The target is a DUF302 domain-containing protein from Rhodobacterales.

Target sequence: MVTRESPYSVLVTIDRLSQVVTEAGGRVFARIDHAQGARAVSMDLRPTELLIFGNPQLGTPVMQMSQTVGLDLPLRALAWEDEDGTVYLSHPRAEAIVFIHGIDPESEDVQRINTVVDNLISQALAEE

Starting nanobody: EVQLVESGGGLVQAGGSLRLSCVASGITLGNGFLAWYRQPPGNERDWVATILSGRATYADSVKGRFTVSRDNAKNTLYLQMNSLEPEDTATYYCWDQKALIWGQGTLVTVSS

This is the structural model for those sequences.
Amino acid sequence: MVTRESPYSVLVTIDRLSQVVTEAGGRVFARIDHAQGARAVSMDLRPTELLIFGNPQLGTPVMQMSQTVGLDLPLRALAWEDEDGTVYLSHPRAEAIVFIHGIDPESEDVQRINTVVDNLISQALAEE
Amino acid sequence: EVQLVESGGGLVQAGGSLRLSCVASGITLGNGFLAWYRQPPGNERDWVATILSGRATYADSVKGRFTVSRDNAKNTLYLQMNSLEPEDTATYYCWDQKALIWGQGTLVTVSS
């Protein structure tokens, strides 16, 4: 699990990551606002939002090694606010994504996921 | 057939400047998502700078000293490195985020 501090709100963090993913030629599949879900059942949850995104050019080679990794794709990142109001952006490392599928975590195709995601996150969190 | 080729590395004294080039062939860089990384000797590859749609962002360690730019007519990404420090010694790689490819790298050595 990689967690980085965001200088933006949860909403703006996910907006920025969504834009960066799209500009990089990836695809945004969904945004899931968990805090909104909590409110719908009259419960409290600090701001928490999931982005589901991917690129078949990135994911297909890994699925060719084991199709079951499709259970853990497309990629995910979670923006969330702690009790002090600090916002974070968390995502699994590619090694964690492929672990249960018996794929070599050191393969170039797996490590390419880390390179892509690290750059997307860095751009989303960059201050203007 | 699809390649990124870095050049412009070399030996430079601390305080000096270098300009790195990354020439693409087999693909068009355009307004793409392009980055520079560096790998210091014996260490992991570190992010240096990114350019996306004309907007550049930088790692804190290089902000104010390095400038990324591109020339679409020459299909080339540049890294202007000023006020170089010994800690900038590394092999520098360009990365194309859309094509998912690395260049071969160019070595920069900064002597004290």

Every structure and every binding effect described here comes from computation, not from an experiment.

## Mutant 1: L29I and F33S

Numbering runs sequentially along each chain. Both substitutions fall in the binder's CDR1. L29 has no steady contact with the target, while F33 lies against the target's V20, A24, N119, L120 and Q123. Due to L29I and F33S, the interaction is strongly reinforced, according to the prediction, and both are carried forward. S33 keeps only slight contact with N119 and Q123. Elsewhere, the binder's Y37 gains a hydrogen bond to D118, but R55 loses its salt bridge with E128. These contacts don't clearly explain so large a gain, and the two substitutions can't be separated.

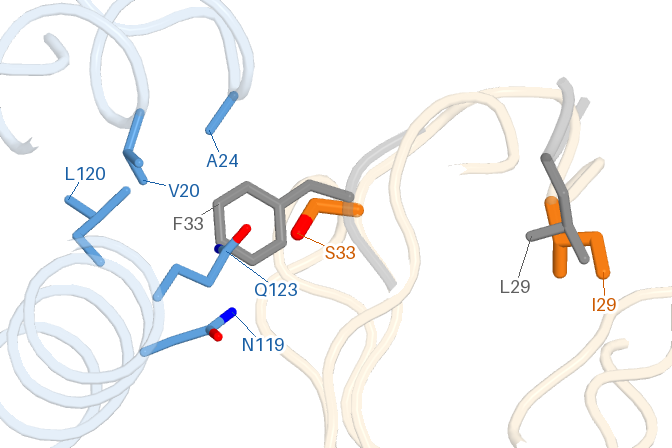
Close-up of F33S and L29I, with the old side chains in gray, the new ones in orange and the target's V20, A24, N119, L120 and Q123 in blue. Dashes in these pictures mark polar contacts in a single prediction; only those that persist from model to model count as bonds in the text.

## Mutant 2: T50D and L52F

Both positions are in CDR2. T50 hydrogen-bonds to the target's N119 and touches Q123; L52 lies against E23 and A24. The T50D and L52F changes seem to hurt badly in the model's prediction, so the current lead stays. The mutant gets no reliable placement, so there are no new contacts to read. A likely reason is that one substitution adds a negative charge and the other a bulky ring where smaller, neutral side chains fit, though the pair hides which matters more.

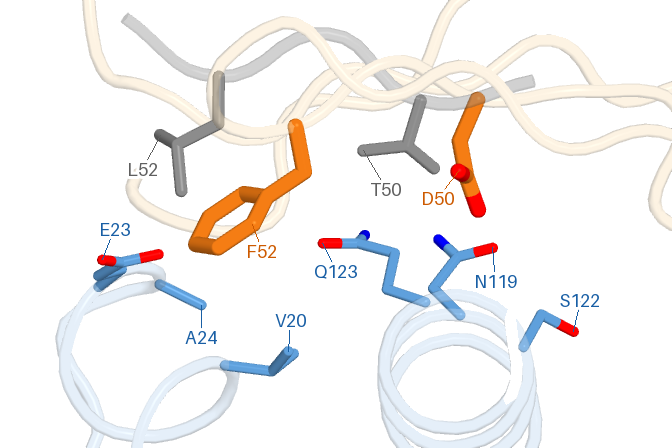
Close-up of T50D and L52F beside the target's V20, E23, A24, N119, S122 and Q123.

## Mutant 3: G54R and Q97N

G54, in CDR2, has no steady contact with the target. Q97, in CDR3, hydrogen-bonds to the backbone of the target's V116 and to N119, and rests against both. Computed for G54R and Q97N: much weaker predicted binding to the target. The current lead is kept. The modelled complex is too uncertain to show what replaces the old contacts. Asparagine is polar like glutamine but shorter, so it may not reach as well; the arginine at 54 could equally be to blame.

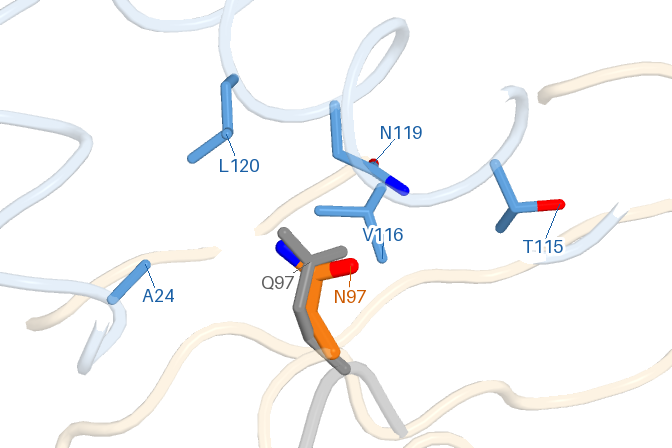
Close-up of Q97N beside the target's A24, T115, V116, N119 and L120.

## Mutant 4: S33L and L100Y

S33, in CDR1, makes only slight contact with the target's N119 and Q123. L100, in CDR3, lies against Q57, L58 and R112, and its backbone hydrogen-bonds to R112. Given S33L and L100Y, the model would expect binding that is improved, and this mutant becomes the current lead. L33 now sits against A24 and N119. Y100 keeps its three neighbors, adds V116 and hydrogen-bonds to N55. The binder's R55 loses a salt bridge with E23. The likely benefit is more buried surface from two larger side chains, but their shares remain unknown.

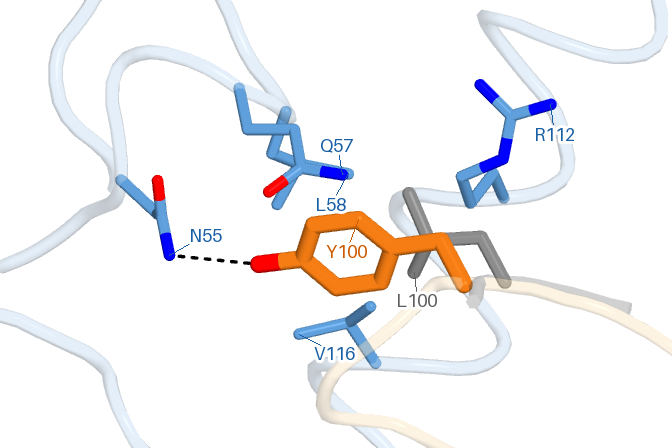
Close-up of L100Y beside the target's N55, Q57, L58, R112 and V116.

## Mutant 5: I51V and L52F

These are neighbors in CDR2. I51 just grazes the target's Q123, whereas L52 is well engaged with V20, E23 and Q123. The I51V and L52F variant is scored against the current lead, and its predicted binding is judged far worse. Neither substitution is kept. The model doesn't settle on a trustworthy complex. I51V is a small trim at a position with little contact, so the larger, rigid ring at 52 is the more plausible problem, but this pair can't prove it.

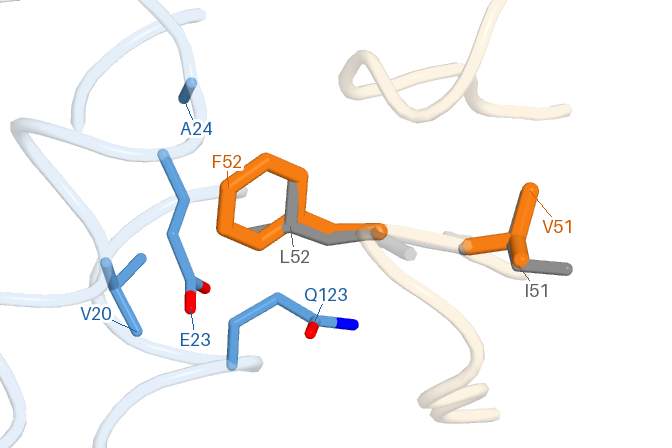
Close-up of I51V and L52F, the variant laid onto the earlier design's pose, with the target's V20, E23, A24 and Q123.

## Mutant 6: T50I and L52S

The same stretch of CDR2 changes again. T50 hydrogen-bonds to the target's N119 and touches N119 and Q123; L52 lies against V20, E23 and Q123. Due to T50I and L52S, the interaction is severely undermined in the prediction, and the current lead stands. No dependable interface emerges. The pair swaps the chemistry of both sites: isoleucine can't hydrogen-bond through its side chain as threonine does, and serine offers little greasy surface to V20. Either loss could contribute.

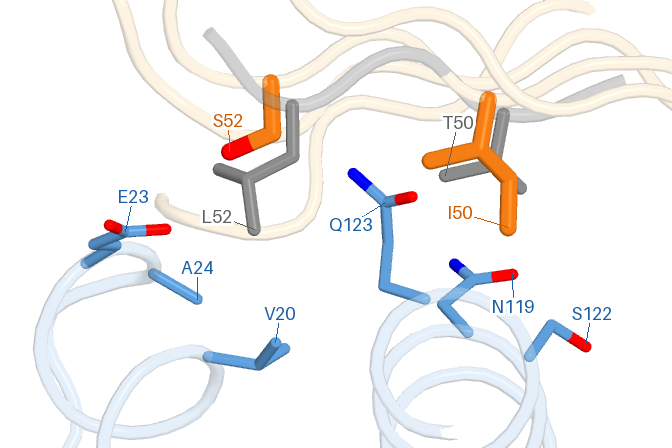
Close-up of T50I and L52S beside the target's V20, E23, A24, N119, S122 and Q123.

## Mutant 7: Q97M

This single substitution is in CDR3, where Q97 hydrogen-bonds to the backbone of the target's V116 and rests against that residue. The Q97M change seems to help, by the model's prediction, and is carried forward in a new current lead. M97 gives up the hydrogen bond but now touches both V116 and L120. Around it, the binder's W95 reaches V116 while leaving R112, L52 reaches A24, and R55 regains a salt bridge with E23. A flexible, greasy side chain probably suits V116 and L120 better than a polar one.

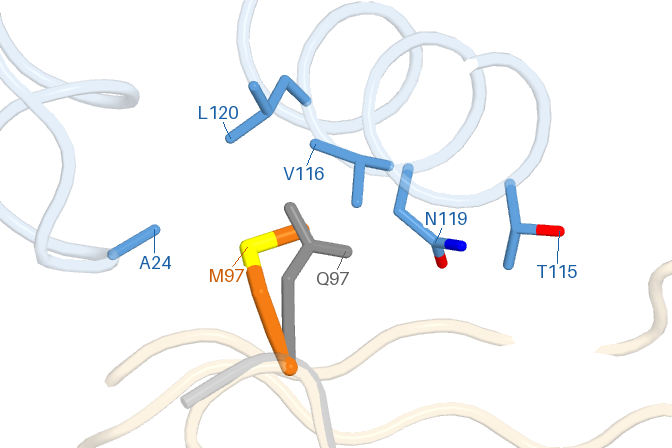
Close-up of Q97M beside the target's A24, T115, V116, N119 and L120.

## Mutant 8: L52D and R55L

Both substitutions are in CDR2. L52 touches the target's V20, E23, A24 and Q123. R55 forms salt bridges with E23 and E128, lies against Q123 and A126, and makes a backbone hydrogen bond to Q123, although the target's R16, also positive, is close by. Computed for L52D and R55L: far weaker predicted binding to the target. The current lead remains. The new interface can't be placed with confidence. Charge offers a plausible reason: aspartate brings a negative charge near E23, and leucine can't form R55's salt bridges.

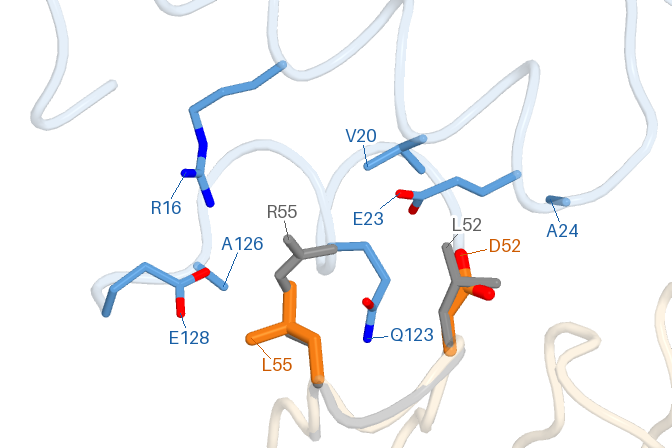
Close-up of L52D and R55L, the variant laid onto the earlier design's pose, with the target's R16, V20, E23, A24, Q123, A126 and E128.

## Mutant 9: T57K

T57, at the end of CDR2, hydrogen-bonds to the target's S122 and Q123 and touches both, along with A126. Given T57K, the model would expect binding that is greatly diminished, so threonine stays. K57 keeps only its contact with A126, and the binder's R55 no longer lies against Q123. With nothing else changed, the drop belongs to this substitution. The likely reason is that a long, charged side chain doesn't replace the short, neutral one that bonds to S122 and Q123.

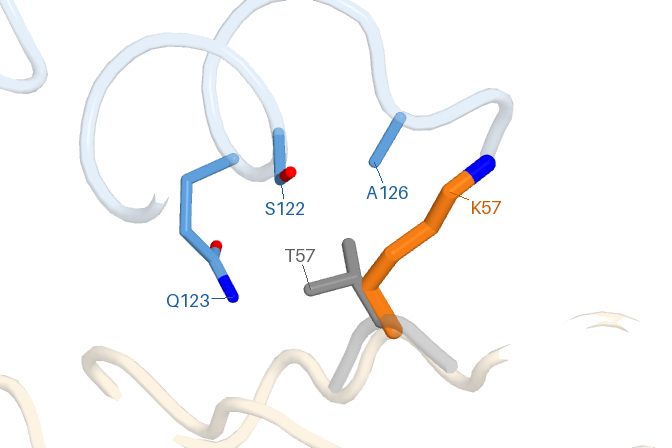
Close-up of T57K beside the target's S122, Q123 and A126.

## Mutant 10: I51W and Y100P

I51, in CDR2, makes slight contact with the target's Q123. Y100, in CDR3, covers Q57, L58, R112 and V116. The I51W and Y100P variant is scored against the current lead, and its predicted binding is judged far worse. Both substitutions are dropped. W51 still only grazes Q123, while P100 keeps just a backbone hydrogen bond to R112. The binder's L33 shifts from A24 towards V116 and L120, and T57 loses its hydrogen bond to Q123. Losing the broad aromatic side chain at 100 probably contributes, but W51 may too.

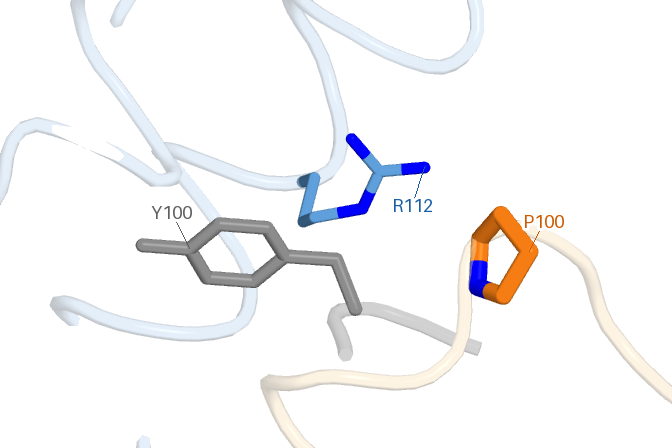
Close-up of Y100P, the old binder laid onto the new pose, with the target's R112.

## Mutant 11: T50A and T57R

Two CDR2 threonines change together. T50 hydrogen-bonds to the target's N119, and its backbone bonds to Q123; T57 hydrogen-bonds to S122 and Q123 and also touches A126. Due to T50A and T57R, the interaction is heavily undermined in the prediction, and both threonines remain. The model finds no pose it can stand behind. Alanine has no side-chain hydrogen bond to offer, and arginine puts a large positive charge where a small neutral group sits. Either could be responsible.

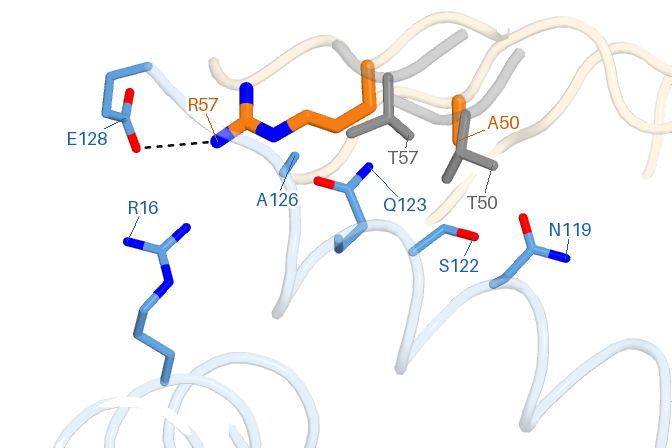
Close-up of T50A and T57R beside the target's R16, N119, S122, Q123, A126 and E128.

## Mutant 12: L52W

Here L52, in CDR2, changes alone. It lies against the target's V20, E23, A24 and Q123. The L52W change seems to hurt a great deal, as the model predicts it, and the current lead keeps its leucine. The complex is not placed reliably, so the new contacts are unknown. Tryptophan is greasy too, which suggests that size matters here as well as polarity: the space that holds leucine may be too small for a double ring.

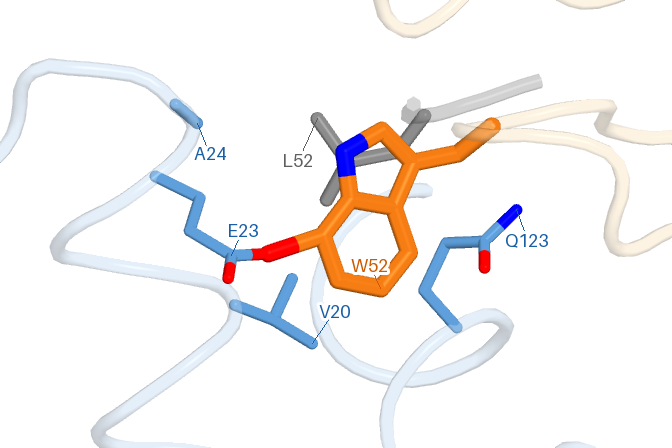
Close-up of L52W beside the target's V20, E23, A24 and Q123.

## Mutant 13: I51L and L52P

I51 grazes the target's Q123, and its CDR2 neighbor L52 touches V20, E23, A24 and Q123. Computed for I51L and L52P: much weaker predicted binding to the target. The current lead is unchanged. Again, the model offers no firm interface. I51L is a mild swap between greasy residues, while proline is smaller than leucine and stiffens the backbone, so L52P is the likelier source of trouble. The pair doesn't settle the matter.

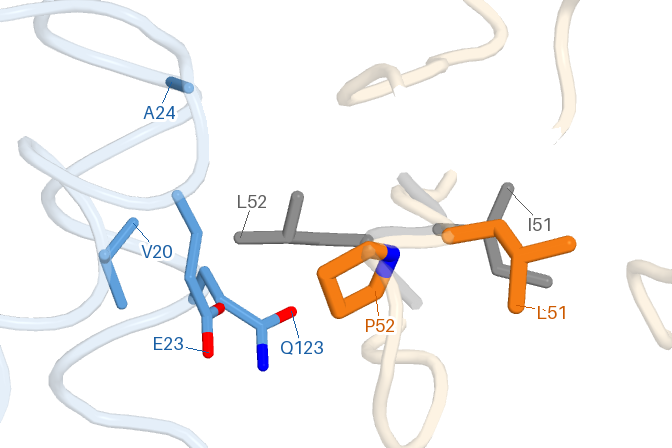
Close-up of I51L and L52P beside the target's V20, E23, A24 and Q123.

## Mutant 14: T50N

T50, in CDR2, hydrogen-bonds to the target's N119, touches N119 and Q123, and bonds to Q123 through its own backbone. Given T50N, the model would expect binding that is essentially unaltered, and the current lead keeps T50. N50 hydrogen-bonds to N119, including its backbone, and to S122 and Q123. In exchange, the binder's L33 loses contact with A24, R55 loses contact with Q123, and T57 loses its hydrogen bond to S122. Another neutral, polar side chain seems to serve here, its new bonds perhaps offset by those losses.

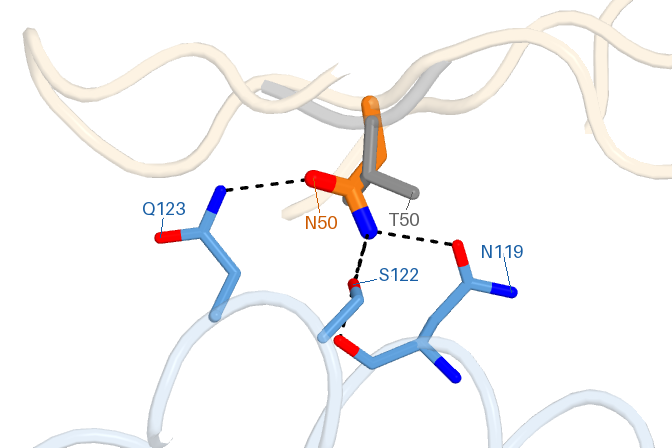
Close-up of T50N beside the target's N119, S122 and Q123.

## Mutant 15: L52R and W95F

L52, in CDR2, lies against the target's V20, E23, A24 and Q123. W95, in CDR3, lies against T115, V116 and N119. The L52R and W95F variant is scored against the current lead, and its predicted binding is judged far worse. Neither substitution is kept, and the interface can't be modelled with confidence. Arginine could in principle attract E23, but it also brings a charge to greasy V20 and A24. Phenylalanine, smaller than tryptophan, may cover less. The two effects can't be told apart.

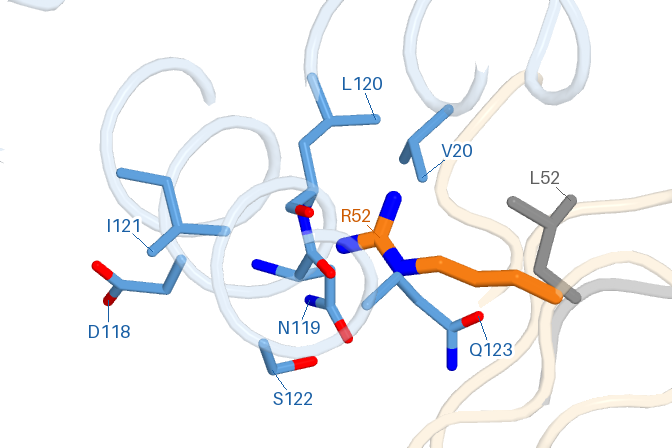
Close-up of L52R, the variant laid onto the earlier design's pose, with the target's V20, D118, N119, L120, I121, S122 and Q123.

## Mutant 16: Y100Q

Y100, in CDR3, changes alone. It lies against the target's Q57, L58, R112 and V116. Due to Y100Q, the interaction is undermined in the prediction, plainly though not drastically, and tyrosine stays. Q100 keeps only R112, and the binder's Y37 loses contact with T115. Glutamine is polar but lacks the aromatic ring, which probably explains why it covers less of this patch.

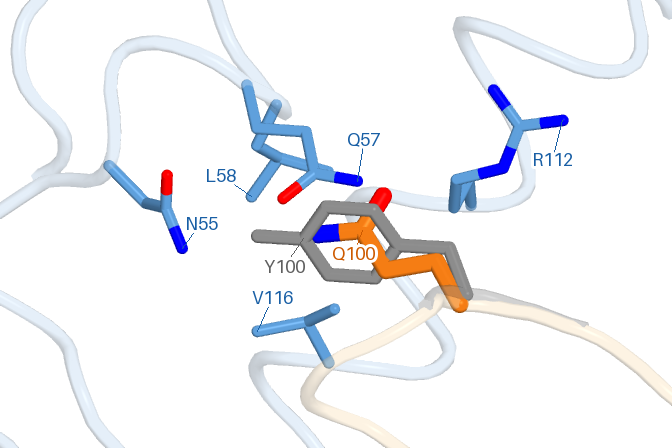
Close-up of Y100Q beside the target's N55, Q57, L58, R112 and V116.

## Mutant 17: L33I and A35K

Both positions belong to CDR1. L33 lies against the target's A24 and N119, while A35 makes slight contact with N119. The L33I and A35K changes seem to hurt severely in the model's prediction, and the current lead holds. No trustworthy pose is available to compare. Isoleucine is close to leucine in size and greasiness, so the long, charged lysine replacing a tiny alanine is the likelier culprit, though this isn't isolated.

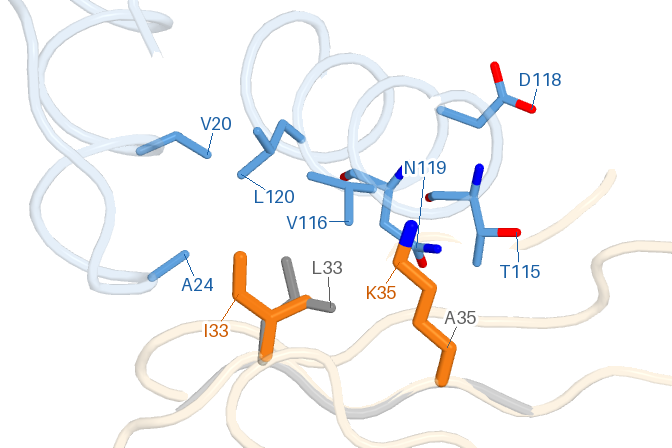
Close-up of L33I and A35K, the variant laid onto the earlier design's pose, with the target's V20, A24, T115, V116, D118, N119 and L120.

## Mutant 18: M97F

M97, in CDR3, lies against the target's V116 and L120. Computed for M97F: far weaker predicted binding to the target. Methionine is retained. F97 still touches V116 and L120 and even adds A24, so the contacts don't explain the drop. The rigid ring may fit less easily than methionine's flexible chain, but that is only a guess.

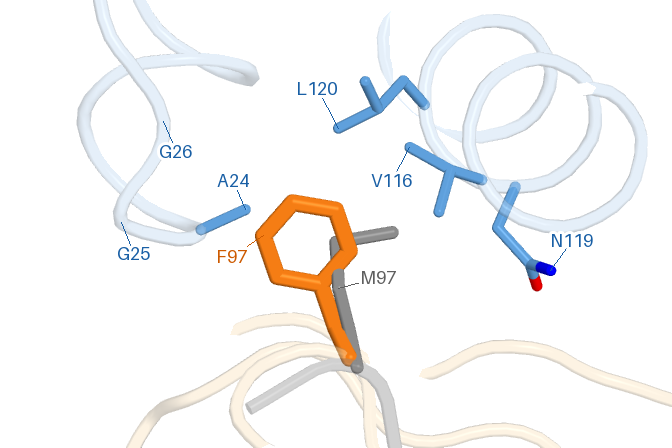
Close-up of M97F beside the target's A24, G25, G26, V116, N119 and L120.

## What this target wants from a binder

The best design overall is the Q97M mutant, which differs from the start by L29I, F33L, Q97M and L100Y. Its predicted binding is far better than the starting design's.

Final design: EVQLVESGGGLVQAGGSLRLSCVASGITIGNGLLAWYRQPPGNERDWVATILSGRATYADSVKGRFTVSRDNAKNTLYLQMNSLEPEDTATYYCWDMKAYIWGQGTLVTVSS

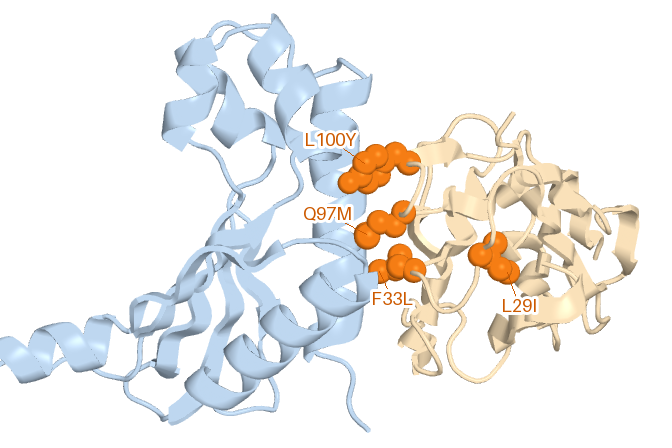
The whole final complex, with the target in pale blue, the binder in pale orange and the side chains that differ from the start as orange spheres.

The predictions favor a greasy CDR2 center flanked by neutral, polar contacts. At 52, leucine suits the target's V20 and A24. Tryptophan fails there on its own, and phenylalanine, serine, aspartate, proline and arginine all fail in pairs. At 50, a small, neutral, polar side chain that can bond to N119 looks best: asparagine matches threonine, while mutants with aspartate, isoleucine or alanine do much worse, always alongside another substitution. At 57, threonine suits S122 and Q123; lysine is clearly unfavorable alone, and arginine fails in a pair. R55 is worth keeping for its salt bridges with E23 and E128, though its loss is tested only together with L52D.

In CDR3, position 97 favors flexible, greasy methionine against V116 and L120, over both glutamine and phenylalanine. Position 100 favors tyrosine across Q57, L58, R112 and V116; glutamine is worse alone, and proline much worse alongside I51W. W95 also contributes contacts, but its replacement is never tested alone.

CDR1 gives softer lessons. Leucine at 33 works in the best design, but every change there comes with another, as does the lysine at 35. Overall, the predictions favor avoiding extra bulk at 52, long positive side chains at 57 and the loss of the aromatic ring at 100.